# Nanobody variants against a JAB domain-containing protein

The target is a JAB domain-containing protein from Faecalibacterium, possibly just one domain of it: MLITESLYNLLYNLPSAPPEMGGLLGQSKNTINTIFVDSGKISFRKSCQYVPNELLLNQTISDWDAQGIIFKGIFHTHKEGHGCQCLSSADIVYIRSIMNAYVKKLYFPIVIPHTGVFPYLAVYDQLSGLSITPEELNLTL

The starting nanobody, numbered sequentially like the target, is: DVQLQESGGGLVQAGGSLRLSCAASGSTSRIFAMGWWRQAPGKEREFVARIEVFGTTELADSVKGRFTISIDSAENTLALQMNRLKPEDTAVYYCFAKAGRDYWGQGTQVTVSS

Co-folded model of the target and the binder:
């Protein structure tokens, strides 16, 4: 996953869970350089699980498209420290609910504030179905 | 570019059902919404249904409770299930996709006889 150093620093400095938060990552000029932070639905604030504001996120994707910004991923935060750098079973169920024959390739980074960003790539293939693999994080200016 | 191909149109009696399908090919990675519009003879094209990335759907008021939009994972197609069809549903149905611009299929004819 290729991101700008400035975007990495924004992600690195997000608030620690709980509550978990998430948001959208957008690309222009072949680099992921745009973020939209979503605090999630208020009724789930204390859970270990980020629950997106779907209507808000769909509107943001549409607004980005009008500006030439390409939707590339959905991040969420985990607790600072030796917490989960891996996707939970709930995270996998969520990714499966997003990915389909038309949403074929998205990044799902786990952000552990003040530790790092741990990208996963989800790819939907018509023959083999959904695959989710860890990816390297690459920084650029 | 995105190419869209509709199928499943035809002639059906009022009260009957049809299932439309749309296959997308080409540069589909930018698709963030898909749906259906229709155009009856002598009328403007009208919105029917849309599905978005986060699974939210929207249907036109005239088809709510009768039509359902979904992604058919077995066929990897966008589907429109049309139940309790009326003569007023007679139109050419167009698949659309949003992916940096709007893309349209060639359309499929649905004819509902009384």
């Amino acid at each position: 996953m290729l991101i700008t150093e400035s975007l990495y620093n924004l992600l690195y400095n997000l608030p620690s869970a709980p509550p978990e938060m998430g948001g959208l990552l957008g690309q222009s000029k072949n680099t992921i350089n745009t973020i939209f932070v979503d605090s999630g639905k208020i009724s789930f604030r204390k859970s270990c699980q980020y629950v997106p504001n779907e209507l808000l996120l769909n509107q943001t994707i549409s607004d980005w498209d009008a500006q030439g910004i390409i939707f590339k991923g959905i991040f969420h935060t985990h607790k600072e420290g030796h917490g989960c750098q891996c996707l939970s079973s709930a995270d996998i169920v969520y990714i499966r609910s997003i990915m389909n024959a038309y949403v074929k390739k998205l990044y799902f980074p786990i952000v552990i504030p003040h530790t790092g960003v741990f990208p996963y790539l989800a790819v939907y293939d018509q023959l083999s179905g959904l695959s989710i693999t860890p990816e390297e994080l690459n920084l650029t200016l | 570019d995105v190419q869209l191909q509709e199928s499943g149109g035809g002639l059906v009696q009022a009260g009957g059902s049809l299932r439309l399908s749309c296959a997308a090919s080409g540069s589909t990675s930018r698709i963030f919404a898909m749906g259906w519009w229709r155009q009856a003879p002598g009328k403007e094209r009208e919105f029917v249904a849309r599905i978005e990335v986060f699974g939210t759907t929207e249907l036109a008021d005239s088809v709510k409770g009768r039509f359902t939009i979904s992604i058919d994972s077995a066929e990897n197609t966008l589907a429109l299930q049309m139940n309790r069809l009326k003569p007023e549903d007679t139109a050419v149905y167009y698949c659309f996709a949003k992916a940096g611009r709007d893309y349209w299929g060639q359309g499929t004819q649905v004819t509902v006889s009384s």

Every structure and every statement about binding here comes from computational prediction, not measurement.

## M34I

The binder's M34, in CDR1, rests against Y102 in a target loop. What happens when it becomes isoleucine?

The replacement is predicted to boost binding, and M34I becomes the baseline. I34 still meets Y102, while the binder's V53 gains a backbone hydrogen bond to target N58. A stiffer, branched side chain may steady the neighboring loops, though the contacts do not establish this.

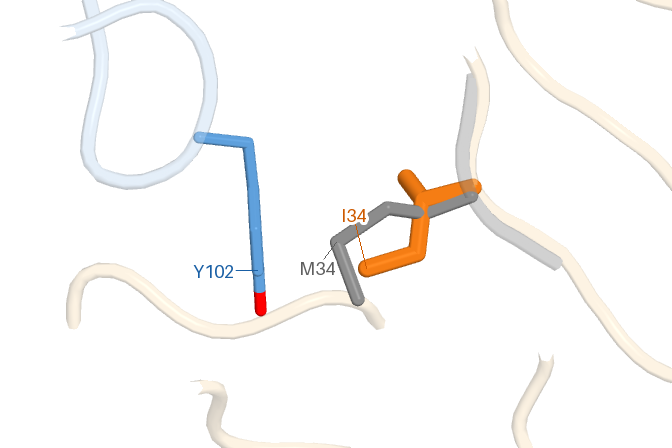
M34I beside target Y102, with the old side chain gray, the new one orange and target residues blue. Only one of the repeated predictions is pictured each time, with dashes for its possible hydrogen bonds; some don't hold up in repeat predictions, and the text doesn't count them.

## G100K

In CDR3, G100 hydrogen-bonds through its backbone to D65 on a target helix. How does lysine fare there?

G100K is predicted to diminish binding sharply and is dropped. Despite their opposite charges, K100 only grazes D65, and the backbone bond disappears. The binder's T28 also loses a hydrogen bond to target K104, and its F32 leaves target S62. Glycine's small size or flexibility probably allows the close approach.

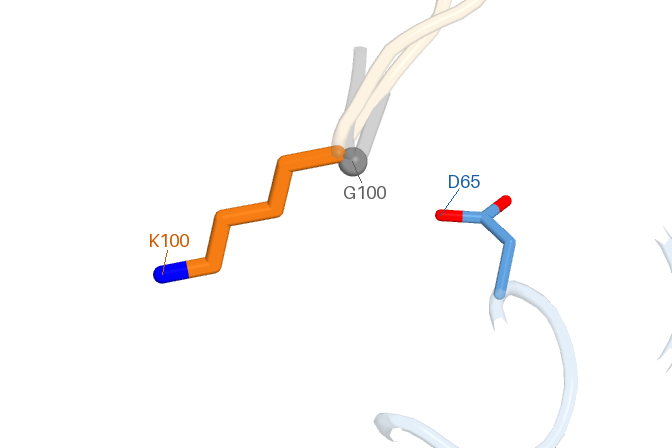
G100K with target D65.

## F32L

The ring of CDR1's F32 lies against the target's helical I61, S62 and D65. What does leucine do in its place?

Leucine is predicted to diminish binding, so F32 stays. L32 reaches I61 and D65 but not S62. A flat ring may fit this partly polar surface better than a branched hydrocarbon does.

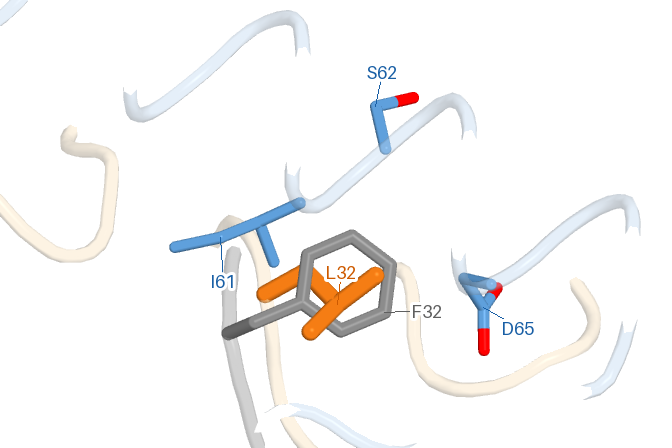
F32L with target I61, S62 and D65.

## G100S

What if the binder's G100, with its backbone bond to target D65, becomes serine?

This variant is also predicted to diminish binding, though less than lysine, and is set aside. S100 hardly reaches D65, and the backbone bond is again missing. Even a small side chain appears to disturb the arrangement glycine permits, and a larger one costs more.

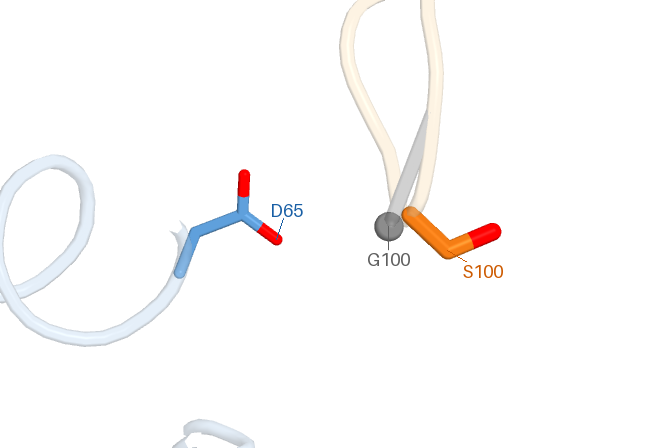
G100S with target D65.

## G55R

G55, in CDR2, has no consistent contact with the target. What follows from giving it arginine's long, positive side chain?

G55R is predicted to boost binding and joins M34I in the baseline. R55 hydrogen-bonds to the backbone of S97 on a target helix. Nearby, the framework's N76 trades side-on contact with target A101 for a backbone-to-backbone bond with it, and now touches target N100. Arginine likely helps by carrying a hydrogen-bond donor across a gap glycine cannot span.

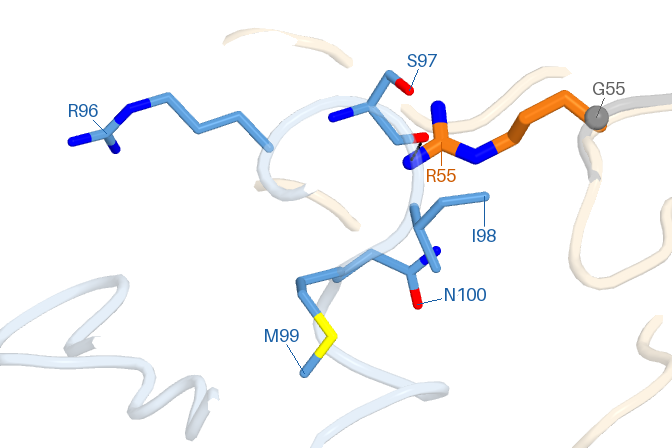
G55R with target R96, S97, I98, M99 and N100.

## R30V

CDR1's R30 leans on target I70. How does the short, nonpolar valine compare?

Valine is predicted to boost binding, and the baseline takes on R30V. V30 nestles against target F71, V103 and L106, a hydrophobic patch formed by strands and a loop. The binder's G26 gains a backbone hydrogen bond to target K104, and its S29 pairs backbone to backbone with K104 and K105. Burying valine plausibly draws CDR1 close enough for these bonds.

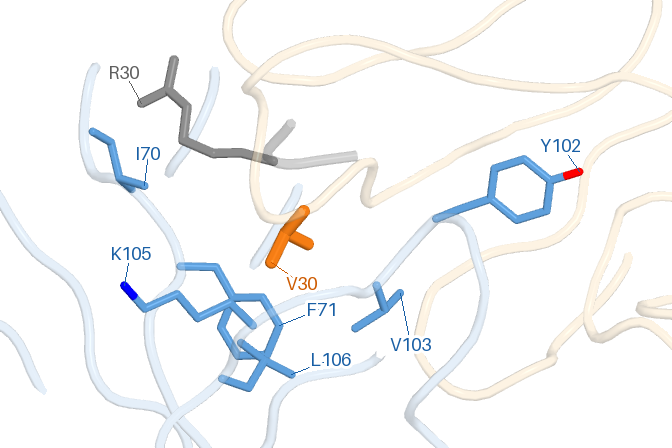
R30V with target I70, F71, Y102, V103, K105 and L106.

## F54H

In CDR2, F54 sits among target L24, P52, E54, L57, N58, I61, I74 and I98, and its backbone hydrogen-bonds to N58. What is the effect of a histidine ring here?

The replacement is predicted to diminish binding severely, and F54 is retained. The variant yields no reliable bound arrangement, so its contacts cannot be described. A smaller, polar ring is presumably a poor match for this largely hydrophobic pocket.

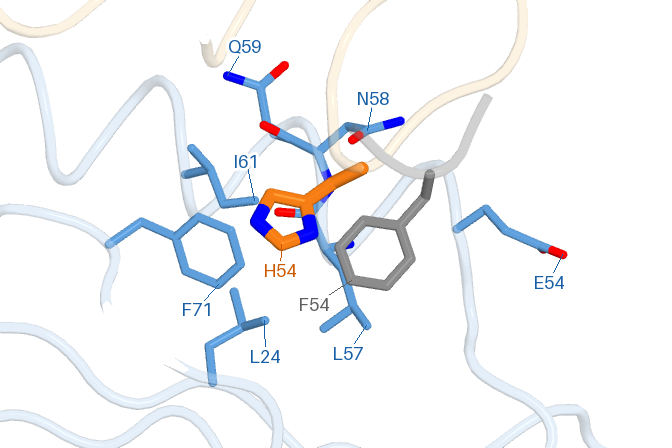
F54H laid onto the baseline's pose, with target L24, E54, L57, N58, Q59, I61 and F71.

## S29R

The backbone of CDR1's S29 pairs with those of target K104 and K105. What does arginine change?

S29R is predicted to leave binding about the same, and the baseline keeps serine. R29 forms a salt bridge with target D65 and touches I70, but the backbone pairing is gone, as is the bond from the binder's G26 to K104. The gains and losses may roughly cancel.

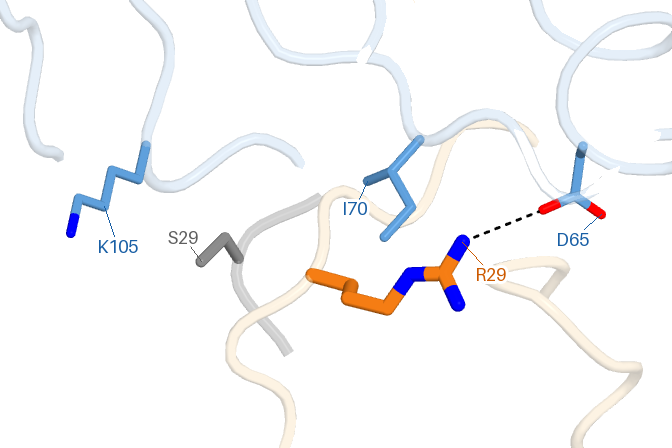
S29R with target D65, I70 and K105.

## F54T

How does the binder respond when F54, in the pocket lined by target L24, L57, I61, I74 and I98, becomes threonine?

Threonine is predicted to diminish binding greatly and is not adopted. T54 touches and hydrogen-bonds to target N58 alone. The binder's neighboring V53 also loses its bond to N58 and its contact with I61. Together with histidine, this suggests that the pocket needs a large nonpolar side chain, for which a hydrogen bond is no substitute.

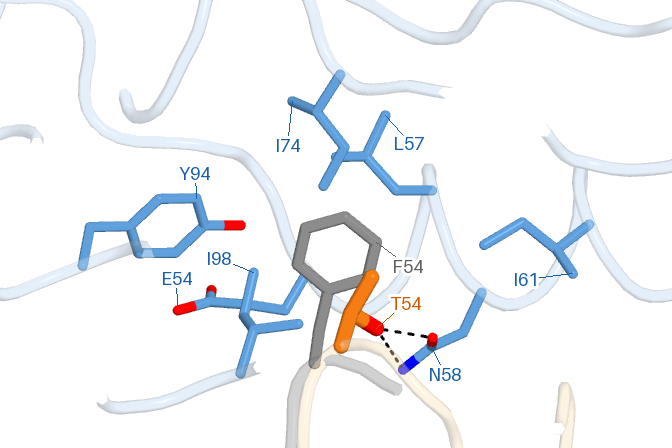
F54T with target E54, L57, N58, I61, I74, Y94 and I98.

## R55E

The binder's R55 hydrogen-bonds to the backbone of target S97. What does reversing its charge with glutamate do?

The reversal is predicted to diminish binding, so arginine remains. E55 only brushes S97. The framework's N76 gives up target N100 and its backbone bond with A101, returning to its starting contacts with A101, Y124 and Q126. Like glycine, charged glutamate has no side-chain donor for a backbone carbonyl, which probably explains arginine's advantage over both.

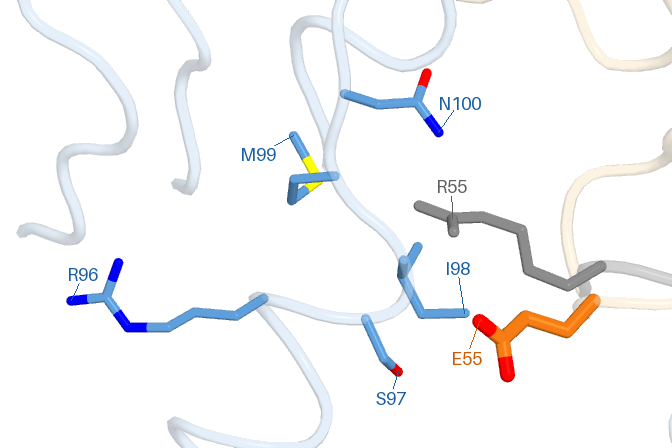
R55E with target R96, S97, I98, M99 and N100.

## V53Q

CDR2's V53 touches target I61 and F71 while its backbone hydrogen-bonds to N58. What happens with the longer, polar glutamine?

V53Q is predicted to diminish binding substantially and is discarded. Q53 preserves valine's contacts and adds target V103, and the binder's N76 gains a hydrogen bond to target Y124. However, the binder's G26 and S29 lose their backbone bonds to the K104–K105 stretch. A polar amide may sit badly in the hydrophobic patch shared with the binder's V30, unsettling CDR1.

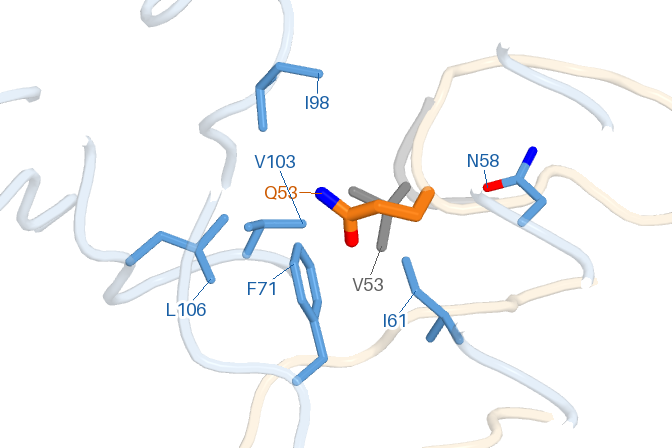
V53Q with target N58, I61, F71, I98, V103 and L106.

## F32H

What if the binder's F32, lying on target I61, S62 and D65, is replaced by histidine?

Histidine is predicted to make little difference to binding, and F32 is kept. H32 contacts I61 and D65 and hydrogen-bonds to D65. It misses S62, as leucine does, so that loss alone does not account for leucine's result. The flat ring, the new bond or both may make up the difference.

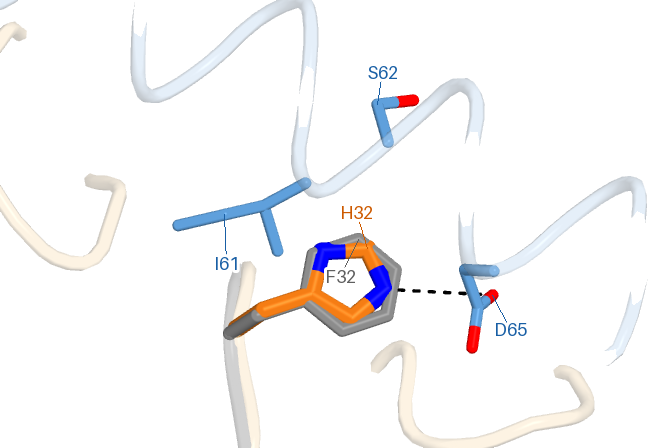
F32H with target I61, S62 and D65.

## V53N

The binder's V53 sits against target I61 and F71, with a backbone bond to N58. How does asparagine, a shorter amide than glutamine, perform?

It too is predicted to diminish binding sharply, leaving the baseline unchanged. N53 holds on to N58 and I61 but loses F71. As with glutamine, the binder's N76 bonds to target Y124 while G26 and S29 release K104 and K105. Since amides of either length do this, polarity or the loss of valine's branched shape seems a likelier cause than length.

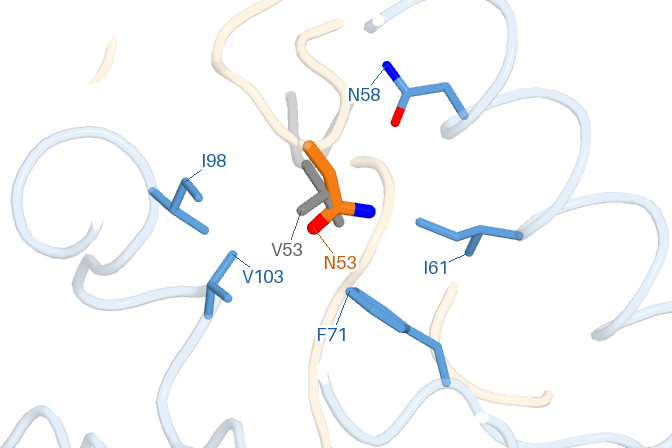
V53N with target N58, I61, F71, I98 and V103.

## V53E

What comes of placing glutamate where the binder's V53 meets target N58, I61 and F71?

This replacement is predicted to diminish binding drastically, and valine stays. No dependable pose emerges. Burying a charge among nonpolar side chains is likely costly, consistent with the results for both amides.

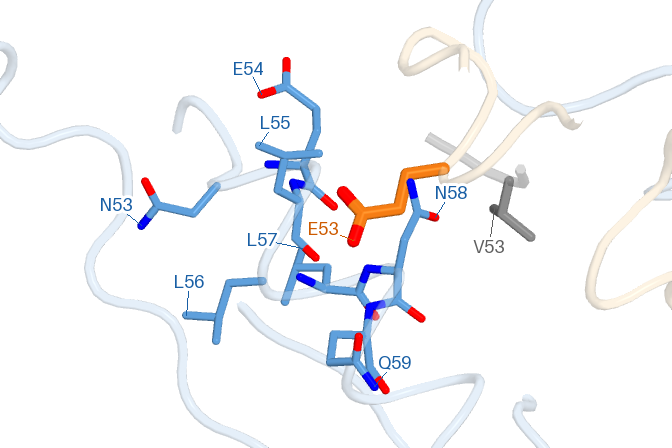
V53E laid onto the baseline's pose, with target N53, E54, L55, L56, L57, N58 and Q59.

## S29D

The binder's S29 pairs through its backbone with target K104 and K105. What does aspartate bring beside these lysines?

S29D is predicted to leave binding essentially unchanged and is not carried forward. D29 keeps the pairing, rests against K105 and forms a salt bridge with target K72. The contacts do not explain why these additions bring no gain. As with arginine here, an exposed salt bridge may be worth little in competition with water.

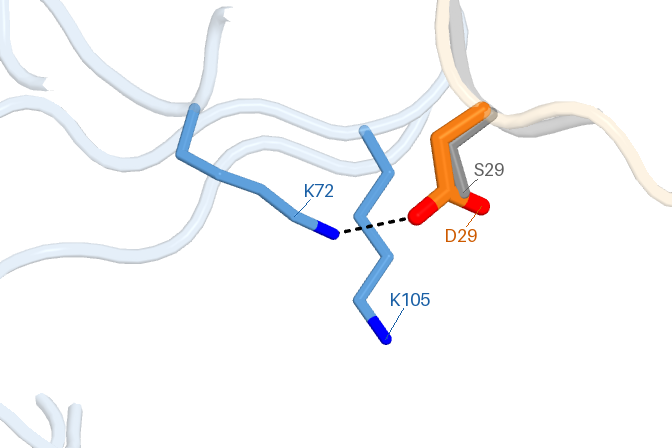
S29D with target K72 and K105.

## The resulting design

The best design combines M34I, G55R and R30V. It has a confidently modelled interface and is predicted to bind far better than the starting nanobody.

Its sequence is: DVQLQESGGGLVQAGGSLRLSCAASGSTSVIFAIGWWRQAPGKEREFVARIEVFRTTELADSVKGRFTISIDSAENTLALQMNRLKPEDTAVYYCFAKAGRDYWGQGTQVTVSS

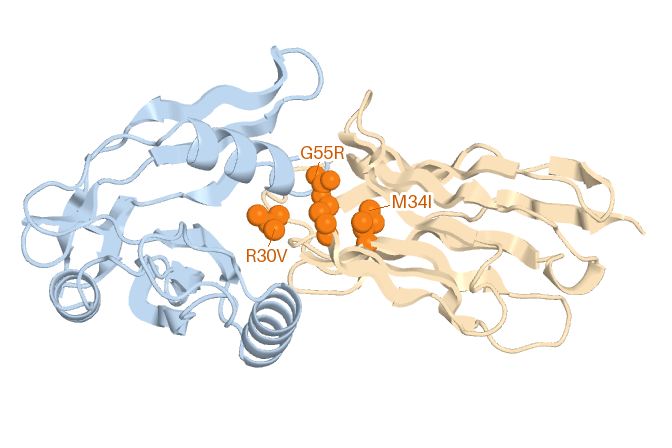
The final complex, with the target pale blue, the binder pale orange and the side chains that differ from the start as orange spheres.

## What this target wants

The predictions favor a hydrophobic core built on CDR2 and CDR1. The binder's F54 fills the pocket around target L24, L57, I61, I74 and I98, while V53 and V30 cover the adjoining surface around target F71. Position 54 suits a large nonpolar ring, and positions 53 and 30 suit compact nonpolar side chains. Polar replacements at 53 or 54 are the clearest thing to avoid.

Around that core, the models prefer isoleucine to methionine at binder position 34, beside target Y102, which framework residues also contact. They favor a long hydrogen-bond donor such as arginine at 55, reaching the backbone of target S97, over glycine or glutamate. Position 100 does best as glycine, with its backbone bonded to target D65, and position 32 with a ring, either phenylalanine or histidine, rather than leucine. Position 29 tolerates either charge, but neither salt bridge made there improves predicted binding.